The target was the Mu-like prophage FluMu N-terminal domain-containing protein from Pseudomonadota.

Target sequence: MIIVTNASDNDIRRAAVTFKPGENKFKTGELSDGKRAQISAHPKLKVVVVEDRPIETKAQPKAQEKKS

Starting minibinder sequence: SFMMRRYKRQADELLKTFDGDISRSERKMVPFITSVARANGVPPEPNVQAVRDFAAILRAKAPRLSVAEMRQFSKDFLNGLIKQIMEDAANN

This is the structural model for those sequences.
């Protein structure tokens, strides 16, 4: 699982992804190494890679509600 | 745009000489990305930092990758970064 934290108060678009303020969760395979480098390089975005546990639906930024 | 194709071709030329030396490749990528950003009125700093972060990721994975795999990952990265720069330019 990859957690991208947007430290600003505004949506940030980077690496063809829109990040809402706060934590945005992704499956490890959803963000390539190149995209992760683009994202971590943004001064308001921080990327943390955590161990994947059971394969669940990804936690999505706008899915405060997992999107069904 | 015509310029995106040209930048991608330039990235391919840069990577033709990649032989597994990640630091040397990084030193070539930095001025290239700086030039692309400046030519398009986009701040180079976050894009240069992306090059440095990519190089760090590649170093961490290098023991498990062939040179050909590293070259392909670098090509995909540079193409994506060029796209980011061009999108930023269009949104200003």
């Amino acid at each position: 699982m990859i957690i991208v934290t947007n430290a600003s108060d505004n949506d940030i678009r980077r690496a063809a992804v829109t990040f809402k303020p706060g934590e945005n969760k992704f499956k490890t395979g959803e963000l390539s190494d190149g995209k992760r480098a683009q994202i971590s390089a943004h001064p308001k975005l921080k990327v943390v890679v955590v161990e994947d546990r059971p394969i669940e639906t990804k936690a999505q930024p706008k899915a405060q509600e997992k999107k069904s | 745009s015509f310029m995106m194709r040209r930048y991608k071709r330039q990235a391919d030329e840069l990577l033709k000489t990649f032989d597994g030396d990640i630091s040397r490749s990084e030193r070539k990528m930095v001025p290239f990305i700086t030039s692309v950003a400046r030519a398009n009125g986009v701040p180079p700093e976050p894009n240069v930092q992306a090059v440095r972060d990519f190089a760090a990721i590649l170093r961490a994975k290098a023991p498990r990758l062939s040179v050909a795999e590293m070259r392909q990952f670098s090509k995909d990265f540079l193409n994506g970064l060029i796209k980011q720069i061009m999108e930023d330019a269009a949104n200003n």

All structures and binding outcomes described here were computed, not measured.

## Design 1: position 54

The first edit changed phenylalanine 54 to tryptophan in the binder's third helix, where the phenylalanine lay against target Gly34. The variant was predicted to bind better and became the working design. Trp54 kept that contact and also reached target Asp33. Glycine leaves an open patch on a helix, which the broader ring probably covered more fully.

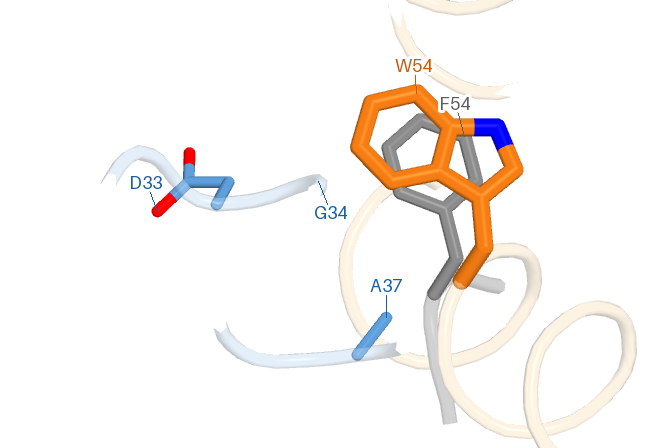
Phenylalanine 54 to tryptophan beside target Asp33, Gly34 and Ala37, with the old side chain gray, the new one orange and target residues blue. These views use one predicted model apiece and draw its polar contacts as dashes; a bond that most other predictions lack is treated as absent in the text.

## Design 2: positions 61 and 87

This design changed lysine 61 to histidine and glutamate 87 to asparagine. The old residues formed salt bridges with target Asp33 and Arg13, respectively. Much predicted affinity was lost, and neither edit was kept. No reliable binding pose emerged. Giving up both charge pairs was a plausible cause, though the edits' effects could not be separated.

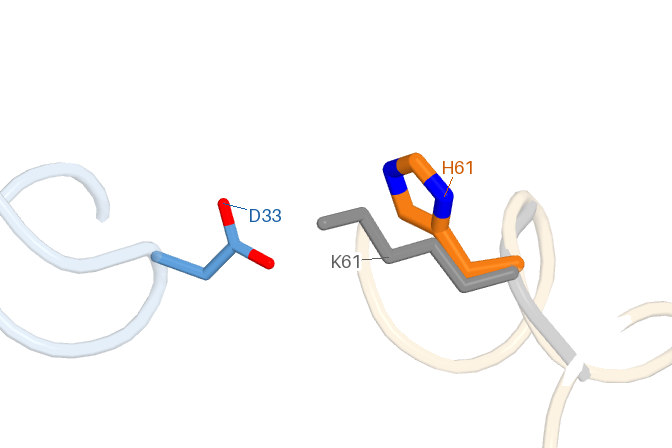
Lysine 61 to histidine near target Asp33, with the variant overlaid on the earlier pose.

## Design 3: position 50

Next came alanine 50 to tyrosine, in the third helix, where the alanine grazed target Arg14, Ala37, Gln38 and Ala41. The modelled complex was far less stable, so the alanine stayed. The variant could not be placed with confidence. I suspect those light contacts marked a tight space with no room for a ring.

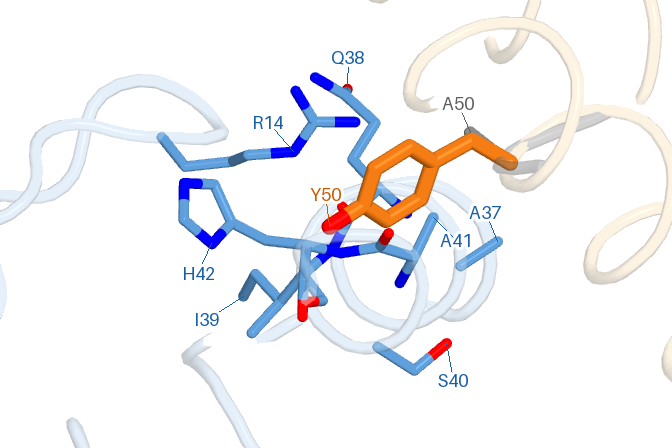
Alanine 50 to tyrosine, overlaid on the earlier pose, among target Arg14, Ala37, Gln38 and Ala41.

## Design 4: positions 53 and 57

This design combined aspartate 53 to asparagine with isoleucine 57 to methionine. Asp53 rested on target Ala37 and hydrogen-bonded to Ser40 and the Ala41 backbone, while Ile57 lay against target Asp33 and Ala37. In a word, the prediction was better, and both edits entered the working design.

Asn53 kept the Ala37 and Ser40 contacts, but its backbone partner shifted from Ala41 to Ala37. Met57 extended its packing to target Arg36. An amide can donate a hydrogen bond to a backbone carbonyl, and flexible methionine can follow a helix surface, so either edit may have helped.

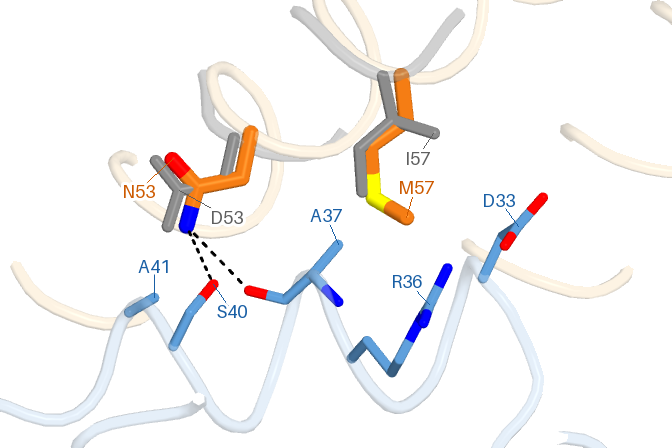
Aspartate 53 to asparagine and isoleucine 57 to methionine, with target Asp33, Arg36, Ala37, Ser40 and Ala41.

## Design 5: positions 81 and 84

In the binder's fourth helix, the edits were leucine 81 to isoleucine and glutamine 84 to asparagine. Leu81 leaned on target Gln38, and Gln84 lay along target Arg14 while hydrogen-bonding to the Ala15 backbone. The pair made for a much worse predicted binder and was dropped.

Ile81 still met Gln38. Asn84 kept the backbone bond, packed against Ala15 and hydrogen-bonded to Gln38, but no longer covered Arg14. That loss may have mattered, although this design alone could not assign blame.

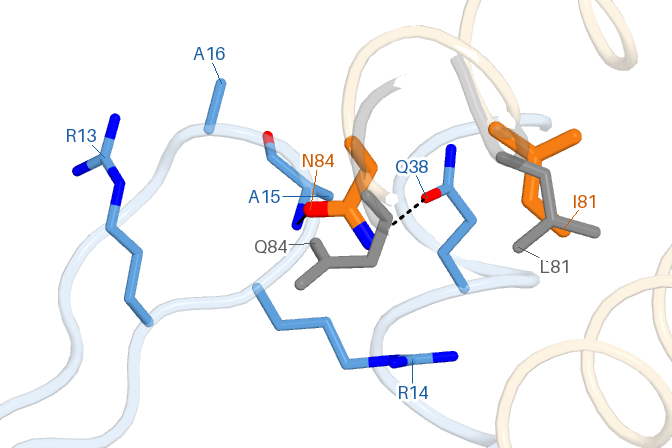
Glutamine 84 to asparagine and leucine 81 to isoleucine, with target Arg14, Ala15 and Gln38.

## Design 6: positions 50 and 77

Here the edits were alanine 50 to valine and phenylalanine 77 to asparagine, at residues then resting on target Gln38 and Gly34, respectively. Predicted binding fell sharply, and the working design stood.

Both new residues kept those partners. Binder Trp54 gained a hydrogen bond to the Gly34 backbone and binder Asp88 a salt bridge with target Arg14, but Trp54 left Asp33 and Asn53 lost its bond to Ser40. Crowding by valine or removal of the aromatic ring could have unsettled the interface.

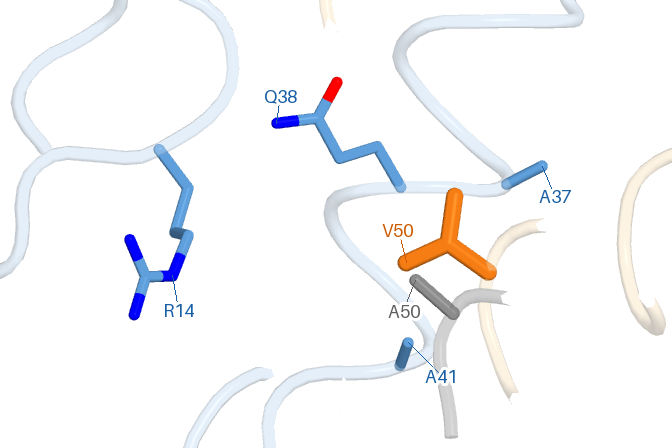
Alanine 50 to valine among target Arg14, Ala37, Gln38 and Ala41.

## Design 7: position 53

The edit was asparagine 53 to histidine. The asparagine sat against target Ala37 and hydrogen-bonded to its backbone and to Ser40. The variant was expected to bind far worse and was set aside. His53 touched target Ala37, Ser40 and Ala41 but made neither bond, suggesting that this site valued well-placed polar atoms over added bulk.

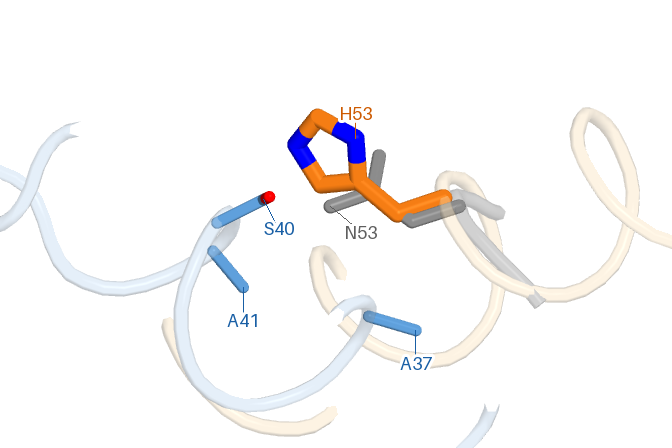
Asparagine 53 to histidine beside target Ala37, Ser40 and Ala41.

## Design 8: position 46

This design changed proline 46 to glutamate in the third helix, where the proline's backbone hydrogen-bonded to target Arg14. Predicted affinity was gained, and the edit joined the working design.

Glu46 formed a salt bridge with Arg14 and packed against target Ala41 and His42. Elsewhere, binder Trp54 reached Ala37 and Gln84 hydrogen-bonded to Gln38. The new charge pair probably helped secure this end of the helix.

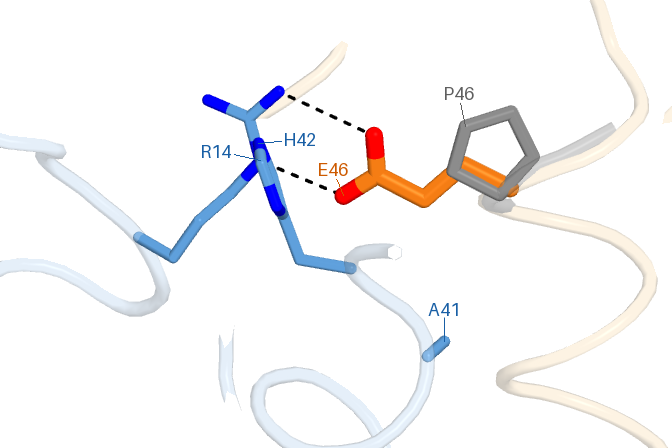
Proline 46 to glutamate with target Arg14, Ala41 and His42.

## Design 9: position 50

The next edit was alanine 50 to isoleucine, where the alanine now just brushed target Ala37, Gln38 and Ala41. The computed complex was much less stable, and the edit was discarded. No dependable pose was found. The branched side chain probably held the binder and target helices apart.

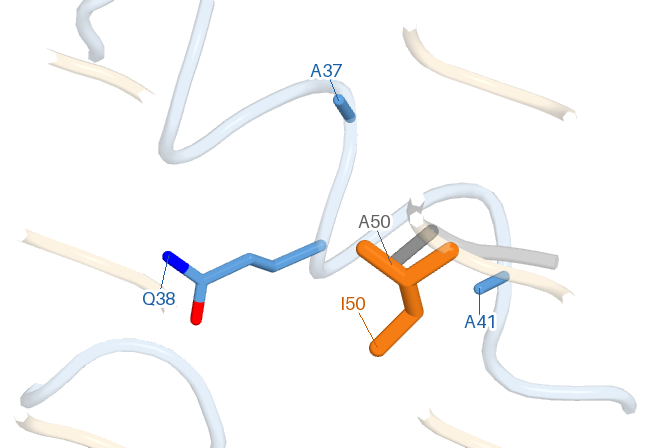
Alanine 50 to isoleucine beside target Ala37, Gln38 and Ala41.

## Design 10: position 50

The same site, lightly touching target Ala37, Gln38 and Ala41, then took the edit alanine 50 to methionine. I would sum up the prediction as far worse, and Ala50 remained. Again the binding pose was uncertain. Since even a flexible, unbranched chain fared badly, size seemed the likeliest obstacle.

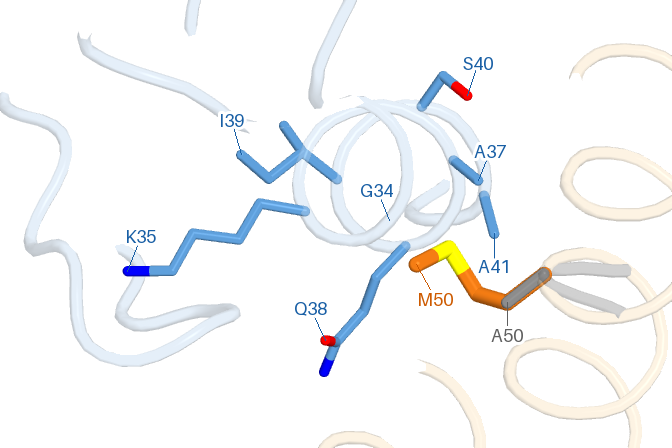
Alanine 50 to methionine, overlaid on the earlier pose, near target Ala37, Gln38 and Ala41.

## Design 11: position 81

This design changed only leucine 81 to isoleucine, at the contact with target Gln38. It made for an essentially unchanged binder in the prediction, and leucine was retained. Ile81 packed against Gln38 too, so either shape apparently served. This pointed toward position 84 as the trouble in design 5, though the working design had changed since then.

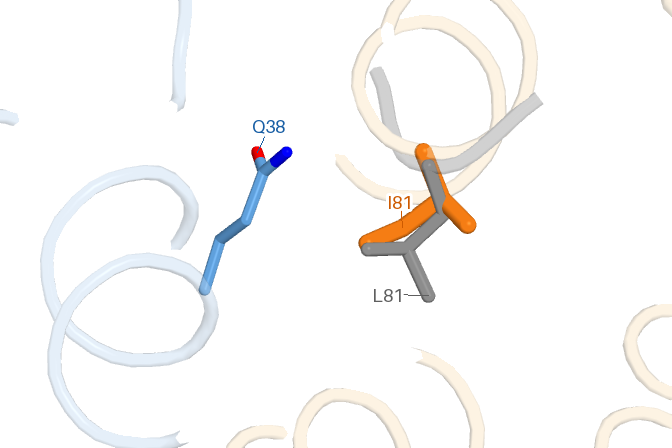
Leucine 81 to isoleucine against target Gln38.

## Design 12: position 81

Next was leucine 81 to alanine, again where the leucine met target Gln38. Modelled binding moved downward, and the edit was not kept.

Ala81 scarcely reached Gln38, and binder Gln84 lost its hydrogen bond to that residue. New contacts from binder Asn47 and Ala50 to Gln38, and from Phe77 to Ala37, evidently did not compensate. The site seemed to need roughly leucine's bulk.

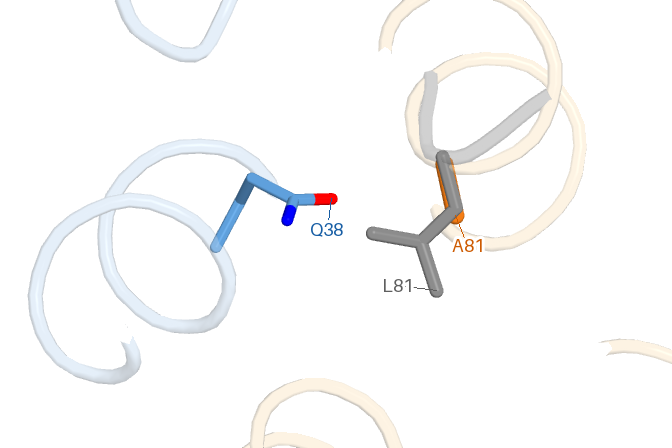
Leucine 81 to alanine near target Gln38, with the old binder overlaid on the new pose.

## Design 13: position 46

The edit was glutamate 46 to arginine. The glutamate paired with target Arg14 and lay against Ala41 and His42. The variant was predicted to bind worse, so Glu46 stayed.

Arg46 packed against Arg14 and His42, but put positive charge where the salt bridge had been. Binder Ala50 settled onto Gln38, and Lys61 came close to the like charge of target Arg36. Replacing attraction with repulsion at Arg14 was the simplest explanation.

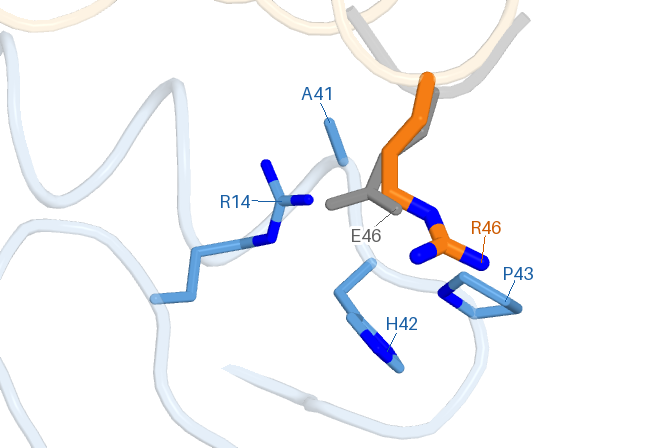
Glutamate 46 to arginine with target Arg14, Ala41 and His42.

## Design 14: positions 46 and 57

This design paired glutamate 46 to alanine with methionine 57 to glutamate. Glu46 engaged target Arg14, Ala41 and His42, while Met57 covered target Asp33, Arg36 and Ala37. Computed affinity dropped steeply, and neither edit was carried forward.

No trustworthy pose resulted. Alanine could not form the Arg14 salt bridge, and glutamate would have brought negative charge near Asp33, so either or both could have been responsible.

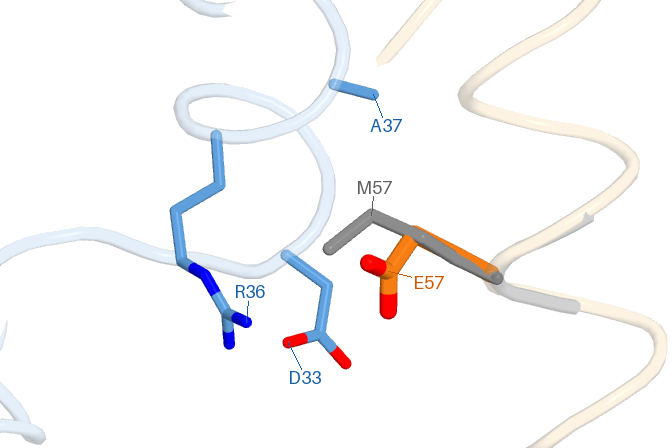
Methionine 57 to glutamate, overlaid on the earlier pose, near target Asp33, Arg36 and Ala37.

## Design 15: position 87

In the fourth helix, the edit was glutamate 87 to aspartate. By then the glutamate only skimmed target Arg13. The predicted complex was about equally stable, and the working design was unchanged. Asp87 made no lasting contact with the target, which suggested that this position had been contributing little.

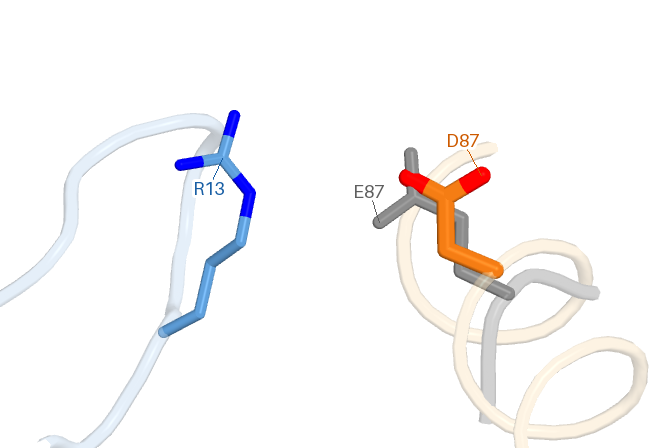
Glutamate 87 to aspartate near target Arg13.

## Design 16: position 61

This design changed lysine 61 to arginine, where the lysine packed against target Asp33 and formed a salt bridge with it. The word for this prediction was neutral, and lysine stayed. Arg61 preserved the bridge while lying near positively charged target Arg36. Either basic side chain apparently satisfied Asp33.

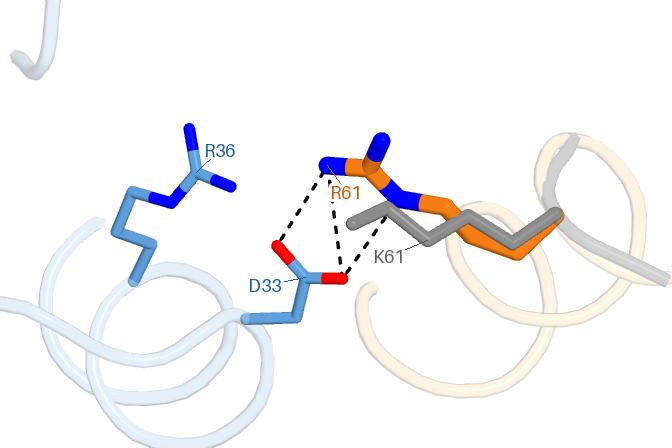
Lysine 61 to arginine with target Asp33 and Arg36.

## What the target wanted

The best binder overall was design 8: SFMMRRYKRQADELLKTFDGDISRSERKMVPFITSVARANGVPPEENVQAVRNWAAMLRAKAPRLSVAEMRQFSKDFLNGLIKQIMEDAANN

It carried proline 46 to glutamate, aspartate 53 to asparagine, phenylalanine 54 to tryptophan and isoleucine 57 to methionine. Its modelled interface was confident, and it was predicted to bind far better than the starting design.

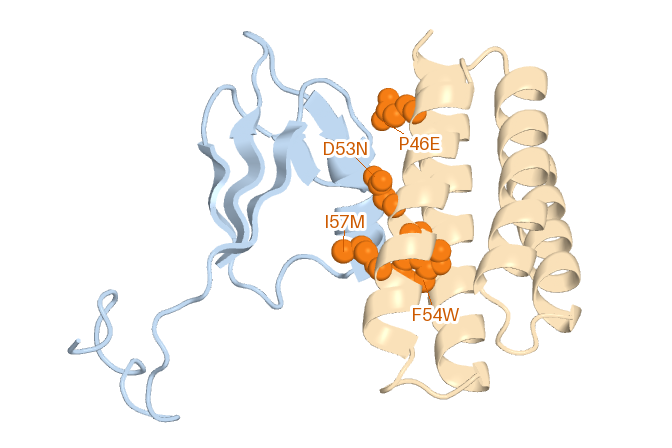
The final complex, with the target pale blue, the binder pale orange and side chains that differ from the start as orange spheres.

The predictions favored a third helix fitted closely to the target helix running from Asp33 to Ala41, with a salt bridge at each end: glutamate at binder position 46 for target Arg14, and lysine or arginine at 61 for Asp33. Between them, the favored design had Gln49 against target Ala41, a small alanine at 50, asparagine at 53 bonding to the Ala37 backbone, tryptophan at 54 over Gly34, and methionine at 57 across Asp33, Arg36 and Ala37.

On the fourth helix, the predictions favored leucine or isoleucine at 81 against target Gln38. They also supported keeping Phe77 on Gly34 and Gln84 reaching Arg14, Ala15 and Gln38, although neither was edited alone. Position 87 seemed to matter little.

The choices to avoid, according to the predictions, were positive charge at 46, histidine at 53, alanine at 81 and, most consistently, a larger side chain at 50.